Reading a nanobody's grip on a Nudix hydrolase, one variant at a time

The target is a Nudix hydrolase from Pseudomonadota, and the sequence shown may be only one domain of it. Nudix enzymes typically cleave nucleoside diphosphates linked to another chemical group.

Target sequence: MSTTPSPAPHRAILCHFDGYSAALLFARWADGSLLWPVPLPADAVSADDIGVPNDGEALRQRVVAQLGVNDADVVCLPEFDEGFRGADGSEGRVHLLRFTTFEAPAAAIEPAGGTFRHLPALRGCDRGELALLREVFNLLVGGNARR

The site is largely greasy. Helical residues Leu119, Pro120, Leu130, Leu133, Phe137 and Val141 supply most of the surface, with Arg134 and Asn138 among them. Loop residues Ser21, His118 and Arg123 and strand residues Ala22 and Ala23 lie around it.

The binder is a nanobody, which reaches the target through three loops: CDR1, CDR2 and CDR3. Residues are numbered sequentially along each chain, not by an antibody scheme.

Starting nanobody: QVQLQESGGGLVMTGGSLRLSCAVSGRTSDVNEYAWFRQAPGKEREFVSGMSVIIDYTYSADSVKDRFTISRDKTKNTVYLQMNSLKPEDTAVYYCAADTSLDVILRREVSSYDYWGQGTQVTVSS

Folding the sequences together gives this model.
């Protein structure tokens, strides 16, 4: 009778950071989410001790395959690893993937419904997802001289 | 249009604390970033501390990072600068600034901010 969608325990924030101009762009998907392939579950909270392994490289490979980007053009930043637990008890991890191309690869994400946006254009996004961006800025600005 | 008015400056002894206020009015919903800058006599205006109101992220110049904190009270439309462990080199006119642009954020340059207050004087004595 009921079909529950498969969980996506690994999700990604995709960004492009130009170290010269300090332009930081985030992919926003057609459903309004900052996360690929699906948004955070309702009322998700940050969690440290979860049963989902830290496997951001496997997630990066899935992004490369499904979005058709060049494997050399995207890296997983292993310093970013944010576990979450949904209200239903589901667990997952959010990983940070950064495109290393000169320009953000708009053409690569457009067929999947994605567009790159600066933070002010994300004002209406889910609050839990915006809170994850706080940790992205902590990583990229707070200690980042070069990547 | 955004209007900014600073207050709370004054004379304080080395090691003391002050809290500056910046009253914000006008189209405050358009503001994406607030910042404090300062200008000491004979020097260029320099970045002190800033914040993104979208994710409540704050950042500060290295010289004040552990001593100064920017914050905001949404209900009063007021931005604050809490200054602790003040030193004579903190003596300056302090300015509140606002940015409404939709591009690169976390701006530290004077030219990146279109809206400014008139400034409030902070003098730190020995």
């Amino acid at each position: 009778m009921s079909t529950t969608p498969s969980p996506a325990p690994h999700r990604a924030i995709l960004c492009h950071f130009d170290g010269y101009s300090a332009a930081l762009l985030f992919a926003r998907w057609a459903d309004g989410s900052l996360l690929w392939p699906v948004p955070l579950p309702a009322d998700a909270v940050s969690a440290d001790d979860i049963g989902v392994p830290n496997d951001g490289e496997a997630l990066r490979q899935r992004v490369v395959a499904q979005l058709g980007v060049n494997d050399a053009d995207v890296v997983c930043l292993p310093e970013f690893d944010e576990g979450f637990r949904g209200a239903d008890g589901s667990e997952g991890r959010v990983h940070l993937l950064r495109f290393t191309t000169f320009e953000a690869p708009a053409a690569a994400i457009e067929p999947a419904g994605g567009t790159f946006r600066h933070l002010p254009a994300l004002r209406g996004c889910d609050r839990g997802e915006l809170a994850l961006l706080r940790e992205v800025f902590n990583l990229l600005v707070g200690g980042n001289a070069r990547r | 249009q955004v209007q900014l008015q600073e207050s709370g400056g004054g004379l304080v002894m080395t090691g003391g604390s002050l809290r500056l206020s910046c009253a914000v009015s006008g189209r405050t919903s358009d503001v994406n970033e607030y910042a404090w800058f300062r200008q000491a006599p004979g020097k260029e205006r320099e970045f002190v501390s800033g914040m993104s109101v979208i994710i409540d992220y704050t950042y500060s110049a290295d010289s004040v990072k552990d001593r100064f904190t920017i914050s905001r009270d949404k209900t009063k439309n007021t931005v604050y600068l809490q200054m602790n462990s003040l030193k004579p080199e903190d003596t300056a006119v302090y300015y509140c600034a606002a940015d409404t642009s939709l591009d690169v954020i976390l701006r530290r340059e004077v030219s990146s901010y279109d809206y400014w207050g008139q400034g409030t004087q902070v003098t730190v004595s020995s």

In the starting model, binder Ile54 and Ile55 (CDR2) and Ile105 and Leu106 (CDR3) cover the greasy helices. Binder Tyr57 hydrogen-bonds to the backbone of target Phe137, and binder Asn32 (CDR1) bonds to target Arg123. All structures and binding effects here are computed, not measured, and only experiments could confirm them. Each variant is compared with the parent, the best design so far.

1. What happens when p.Ile55Phe in CDR2 is paired with p.Leu102Phe in CDR3? Prediction: the pair is predicted to strongly destabilize the complex, so the parent stays. In the parent, Ile55 nestles among target Leu119, Leu130, Leu133 and Phe137, while Leu102 only grazes His118 and Pro120. The variant has no reliably modelled interface. Phenylalanine's bulk may be hard to fit at position 55, but the pair can't show which mutation matters.

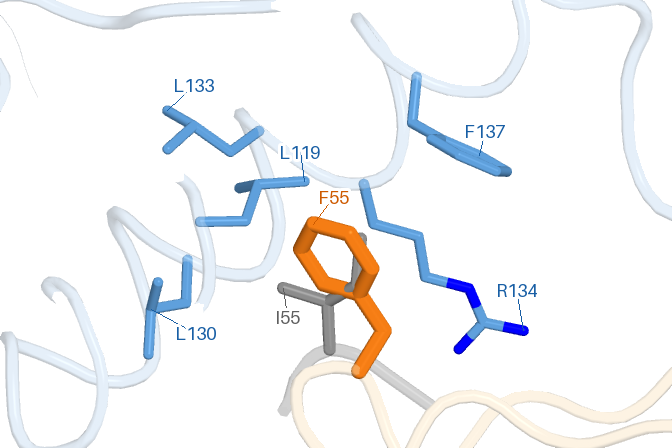
p.Ile55Phe beside target Leu119, Leu130, Leu133, Arg134 and Phe137, with the old side chain in gray, the new one in orange and the target residues in blue. The close-ups each come from a single predicted structure, whose polar contacts are dashed; a bond that most other predictions lack is treated as absent in the text.

2. Does a small polar side chain suit CDR2 position 53, as in p.Val53Thr? Prediction: the mutation is predicted to leave the complex's stability about unchanged, and the parent is kept. Val53 makes only slight contact with target Arg123, whereas Thr53 hydrogen-bonds to it. The new bond brings no clear predicted gain, perhaps because both partners could otherwise bond to water.

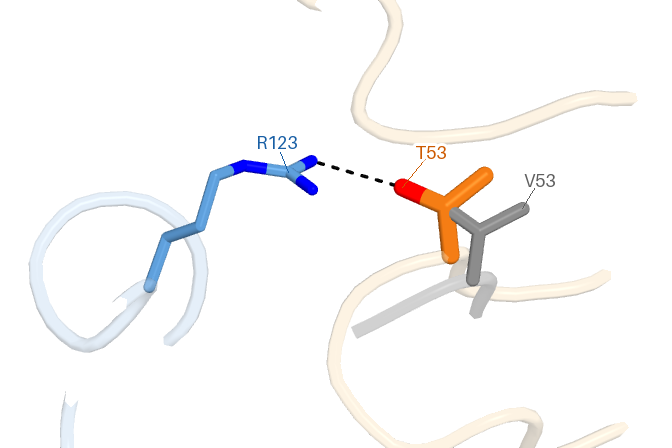
p.Val53Thr beside target Arg123.

3. How does the complex respond to four mutations at once: p.Glu33Arg in CDR1, p.Ile54Asp and p.Tyr57Arg in CDR2, and p.Leu106Ile in CDR3? Prediction: together they are predicted to destabilize the complex strongly, and the parent remains. Glu33 has no steady target contact, but Ile54 covers target Leu119, Pro120 and Arg123, Tyr57 engages Phe137 and Asn138, and Leu106 rests on Phe137 and Val141. None of these contacts can be modelled reliably in the variant. A charged aspartate is probably a poor stand-in for isoleucine against Leu119 and Pro120, though the group hides each mutation's share.

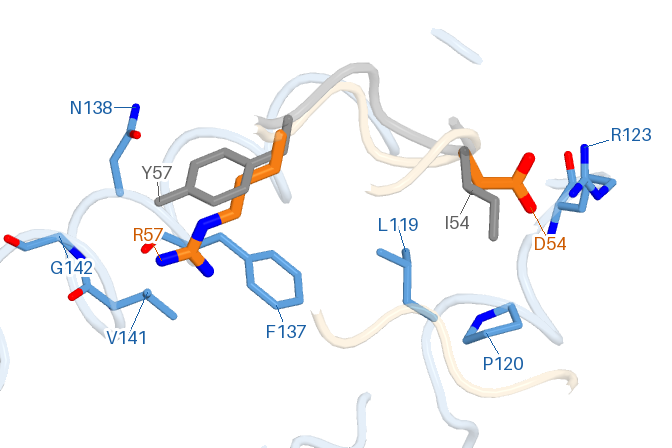
p.Tyr57Arg and p.Ile54Asp laid onto the earlier design's pose, near target Leu119, Pro120, Arg123, Phe137, Asn138, Val141 and Gly142.

4. What if p.Val31Trp in CDR1 and p.Tyr57Arg in CDR2 join p.Leu102Phe and p.Ile105Ser in CDR3? Prediction: this variant, too, is predicted to be strongly destabilizing, and it is not carried forward. In the parent, the backbone of Val31 hydrogen-bonds to target Arg123, and Ile105 lies against Leu119, Pro120 and Phe137. The model gives no dependable replacement for either. Serine is small and polar, so it likely covers that greasy patch poorly, but no single mutation can be blamed.

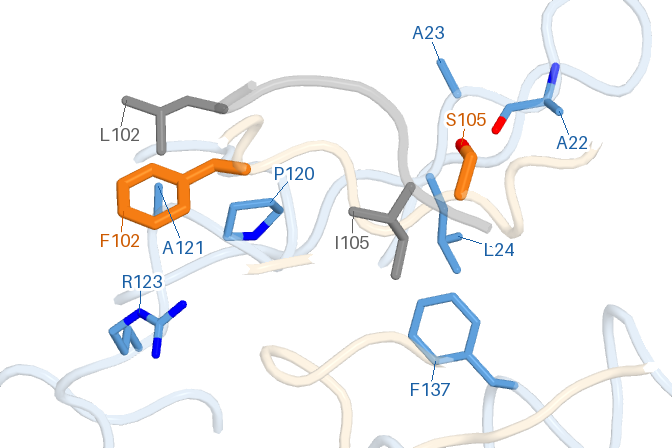
p.Leu102Phe and p.Ile105Ser laid onto the earlier design's pose, near target Ala22, Ala23, Leu24, Pro120, Ala121, Arg123 and Phe137.

5. And p.Ile55Phe in CDR2, entirely on its own? Prediction: the single mutation is predicted to destabilize the complex strongly, so Ile55 stays in the parent. Ile55 touches target Leu119, Leu130, Leu133 and Phe137, and its backbone hydrogen-bonds to Arg134. With Phe55, the model finds no trustworthy arrangement. Both side chains are greasy, so size or shape is the likelier problem.

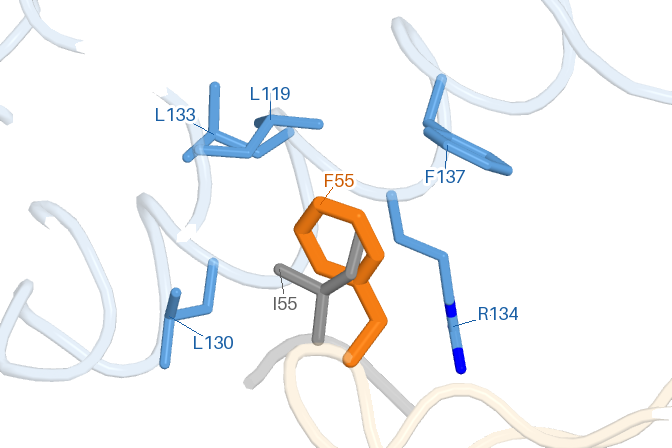
p.Ile55Phe beside target Leu119, Leu130, Leu133, Arg134 and Phe137.

6. Can p.Ser52Ile in CDR2 and p.Val104Asn in CDR3 work together? Prediction: the pair is predicted to stabilize the complex, and both mutations enter the new parent. Ser52 only brushes target Leu119, while Ile52 rests on Phe137. Val104 has slight contact with Ser21, Ala22 and Ala23, whereas the Asn104 side chain hydrogen-bonds to the backbone of Ala22 and lies against both alanines. Ile54 loses its contact with Pro120. Each new side chain plausibly suits its surroundings, greasy beside Phe137 and polar beside exposed backbone, but their effects are not separated.

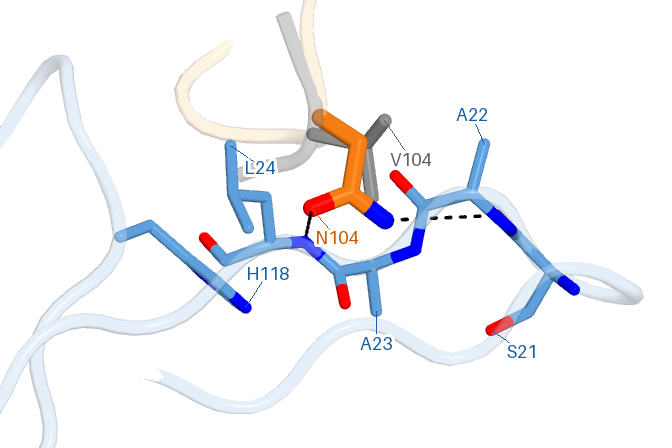
p.Val104Asn beside target Ser21, Ala22, Ala23, Leu24 and His118.

7. How does the new parent take p.Asp30Ser in CDR1, p.Ile55Thr and p.Asp56Glu in CDR2, and p.Leu102Ile in CDR3? Prediction: the four are predicted to destabilize the complex strongly, and the parent is unchanged. Ile55 sits against target Leu119, Leu130 and Phe137, while Asp30, Asp56 and Leu102 make only marginal contacts. The variant's interface cannot be modelled with confidence. Threonine is smaller and more polar than isoleucine, which may weaken the greasy contact, although the other three mutations could contribute.

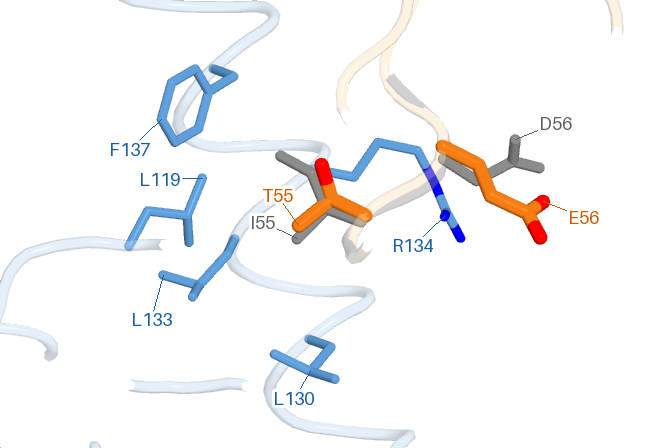
p.Ile55Thr and p.Asp56Glu laid onto the earlier design's pose, near target Leu119, Leu130, Leu133, Arg134 and Phe137.

8. What do four neighboring CDR3 mutations do: p.Leu102Lys, p.Asp103Lys, p.Asn104Ile and p.Ile105Val? Prediction: a strongly destabilized complex is predicted, and the parent holds. Leu102 and Asp103 sit at the margin, but Asn104 bonds to the backbone of target Ala22 and Ile105 covers Leu119, Pro120 and Phe137. The model recovers no reliable version of these contacts. An isoleucine side chain cannot form Asn104's hydrogen bond, which may be part of the loss, but the cause is not isolated.

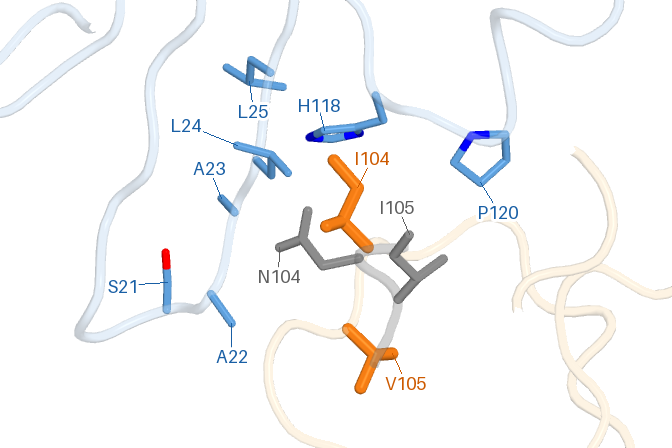
p.Asn104Ile and p.Ile105Val laid onto the earlier design's pose, near target Ser21, Ala22, Ala23, Leu24, Leu25, His118 and Pro120.

9. Does the shape of a greasy side chain matter at CDR3 position 106, as tested by p.Leu106Ile? Prediction: the swap is predicted neither to stabilize nor to destabilize the complex noticeably, and the parent keeps Leu106. Leucine touches target Phe137 and Val141, and isoleucine keeps only Val141. Asn104 also loses its contact with Ala23. The two side chains are equally greasy, which may be why so little changes.

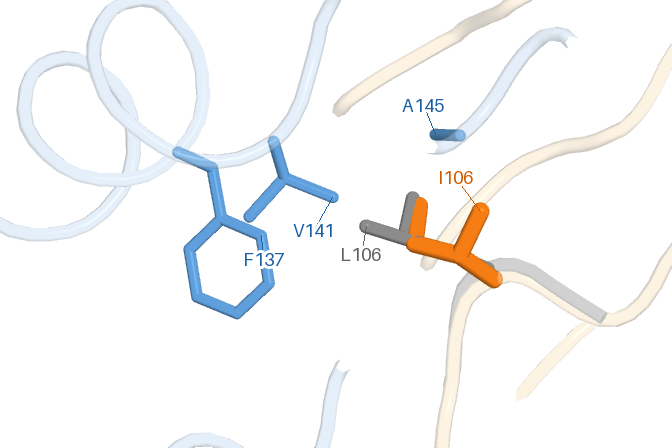
p.Leu106Ile beside target Phe137, Val141 and Ala145.

10. Can a greasy but non-aromatic residue serve at CDR2 position 57, as in p.Tyr57Ile? Prediction: the mutation is predicted to destabilize the complex, so Tyr57 remains in the parent. Tyr57 lies against target Phe137 and Asn138, but Ile57 contacts Arg134 instead, and Ile105 loses Phe137. The likely cost is the aromatic ring, which pairs well with Phe137.

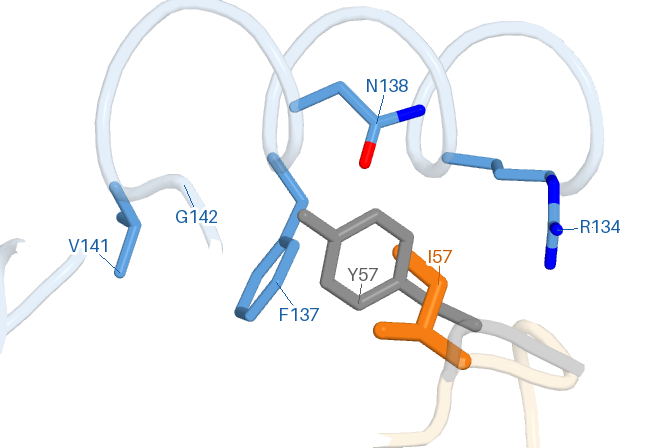
p.Tyr57Ile beside target Arg134, Phe137, Asn138, Val141 and Gly142.

11. What does p.Leu102Phe in CDR3 do by itself? Prediction: it is predicted to leave stability roughly where it was, and the parent is retained. Leu102 only skims target His118 and Pro120, while Phe102 settles more firmly on Pro120. One greasy residue replaces another at the edge, so a small effect is reasonable.

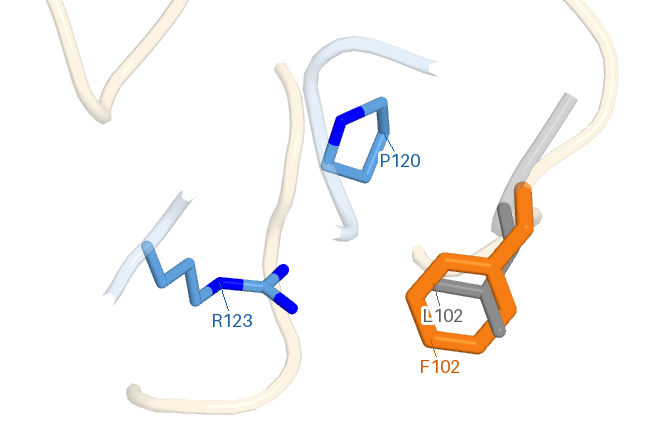
p.Leu102Phe beside target Pro120 and Arg123.

12. What if position 106 in CDR3 loses its side chain altogether, through p.Leu106Gly? Prediction: the mutation is predicted to stabilize the complex, and Gly106 joins the parent. Leu106's contacts with target Phe137 and Val141 disappear, while Ile54 gains Leu130 and Asp103 gains His118. Removing the bulk may let these neighbors settle closer, but the contacts alone do not fully explain the gain.

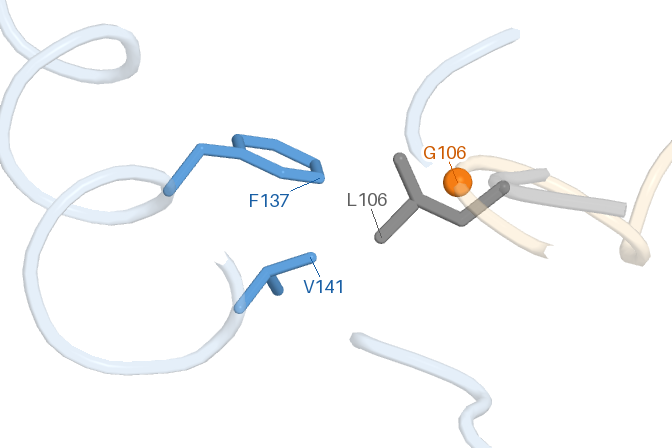
p.Leu106Gly beside target Phe137 and Val141.

13. How do p.Tyr57Phe in CDR2 and p.Gly106Arg, p.Arg107Tyr and p.Arg108Lys in CDR3 act together? Prediction: they are predicted to stabilize the complex by a large margin, and all four enter the parent. The binder's pose shifts. Phe57 keeps target Phe137 and Asn138 and adds Arg134, though Tyr57's bond to Asn138 goes. Arg106 reaches Ser21. Arg107's bond to the Ser21 backbone gives way to Tyr107 resting on Phe137 and Val141. Arg108 sits close to the like-charged Arg146, whereas Lys108 contacts Val141 and bonds to its backbone. Easing that repulsion may help, but the credit belongs to the group.

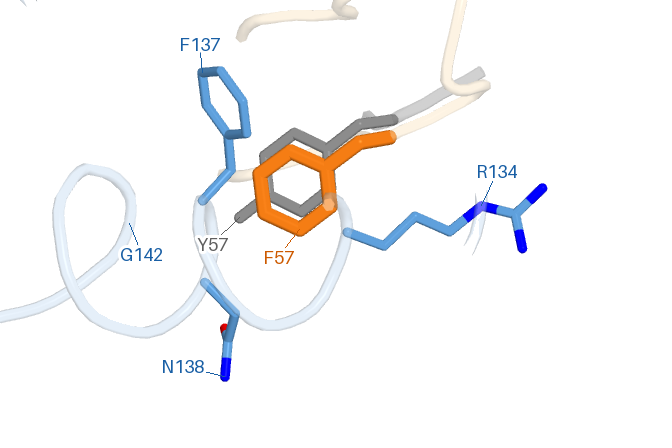
p.Tyr57Phe beside target Arg134, Phe137, Asn138 and Gly142.

14. Is leucine a fair substitute for isoleucine at CDR3 position 105, as in p.Ile105Leu? Prediction: the mutation is predicted to destabilize the complex, and the parent keeps Ile105. Isoleucine rests on target His118 and Pro120, while leucine has only faint contact with Ser21, Ala22 and Ala23. The two are equally greasy, so the difference probably lies in their shape.

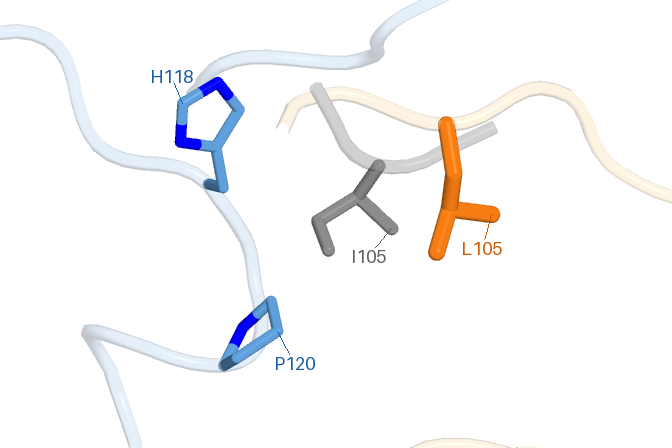
p.Ile105Leu beside target His118 and Pro120.

15. What follows from p.Ile54Asp and p.Phe57Tyr in CDR2 with p.Tyr107Arg and p.Lys108Arg in CDR3? Prediction: the combination is predicted to destabilize the complex strongly, and the parent stands. Ile54 covers target Leu119 and Arg123, Phe57 meets Arg134, Phe137 and Asn138, and Tyr107 and Lys108 hold Val141. No dependable interface is modelled for the variant. Aspartate's charge probably suits Leu119 badly, but the other three changes may matter as much.

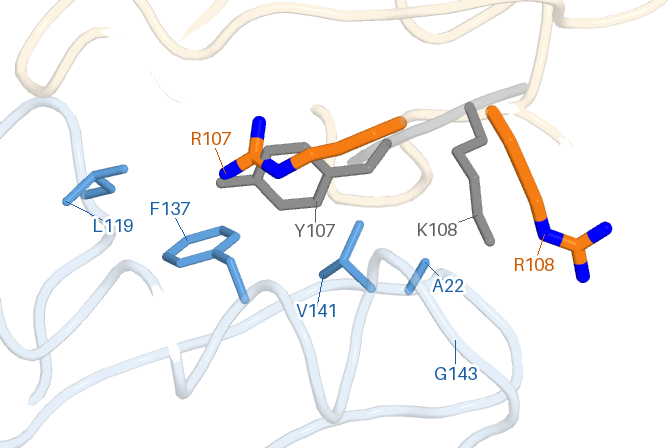
p.Tyr107Arg and p.Lys108Arg laid onto the earlier design's pose, near target Ala22, Leu119, Phe137, Val141 and Gly143.

The best design overall is the parent formed by variant 13, which is predicted to bind far better than the starting nanobody. It carries p.Ser52Ile, p.Tyr57Phe, p.Val104Asn, p.Leu106Arg, p.Arg107Tyr and p.Arg108Lys.

Final nanobody: QVQLQESGGGLVMTGGSLRLSCAVSGRTSDVNEYAWFRQAPGKEREFVSGMIVIIDFTYSADSVKDRFTISRDKTKNTVYLQMNSLKPEDTAVYYCAADTSLDNIRYKEVSSYDYWGQGTQVTVSS

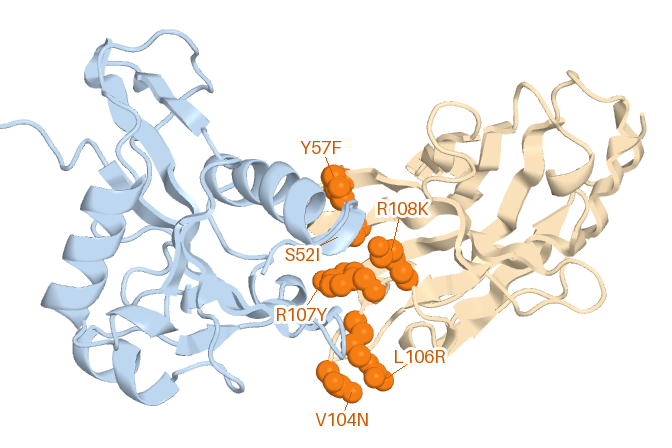
The whole final complex, with the target in pale blue, the binder in pale orange and the side chains that differ from the start as orange spheres.

What does this target want from a binder? The predictions favor a greasy CDR2 set against the helices. Isoleucine at 55 has the firmest support: phenylalanine fails there alone, and threonine fails in company. Isoleucine at 54 is worth keeping, since aspartate appears only in failing groups. Position 57 favors an aromatic ring: isoleucine is worse alone, and arginine appears only in failing groups. Whether phenylalanine beats tyrosine there is unresolved.

In CDR3, isoleucine at 105 is favored over leucine, while valine and serine were tried only in failing groups. Position 106 does not need a greasy side chain, as glycine improves on leucine. Arginine at 106, tyrosine at 107 and lysine at 108 are supported only as part of a successful group. The same doubt covers isoleucine at 52 and asparagine at 104, which arrived together, and Asn104 is not a prominent contact in the final model. Asn32, never changed, keeps its bond to target Arg123.

The main things to avoid are charge or extra bulk where isoleucine meets the greasy helices, and positive charge crowding target Arg146. Edge positions 53 and 102 tolerate the single changes tried, with little predicted benefit.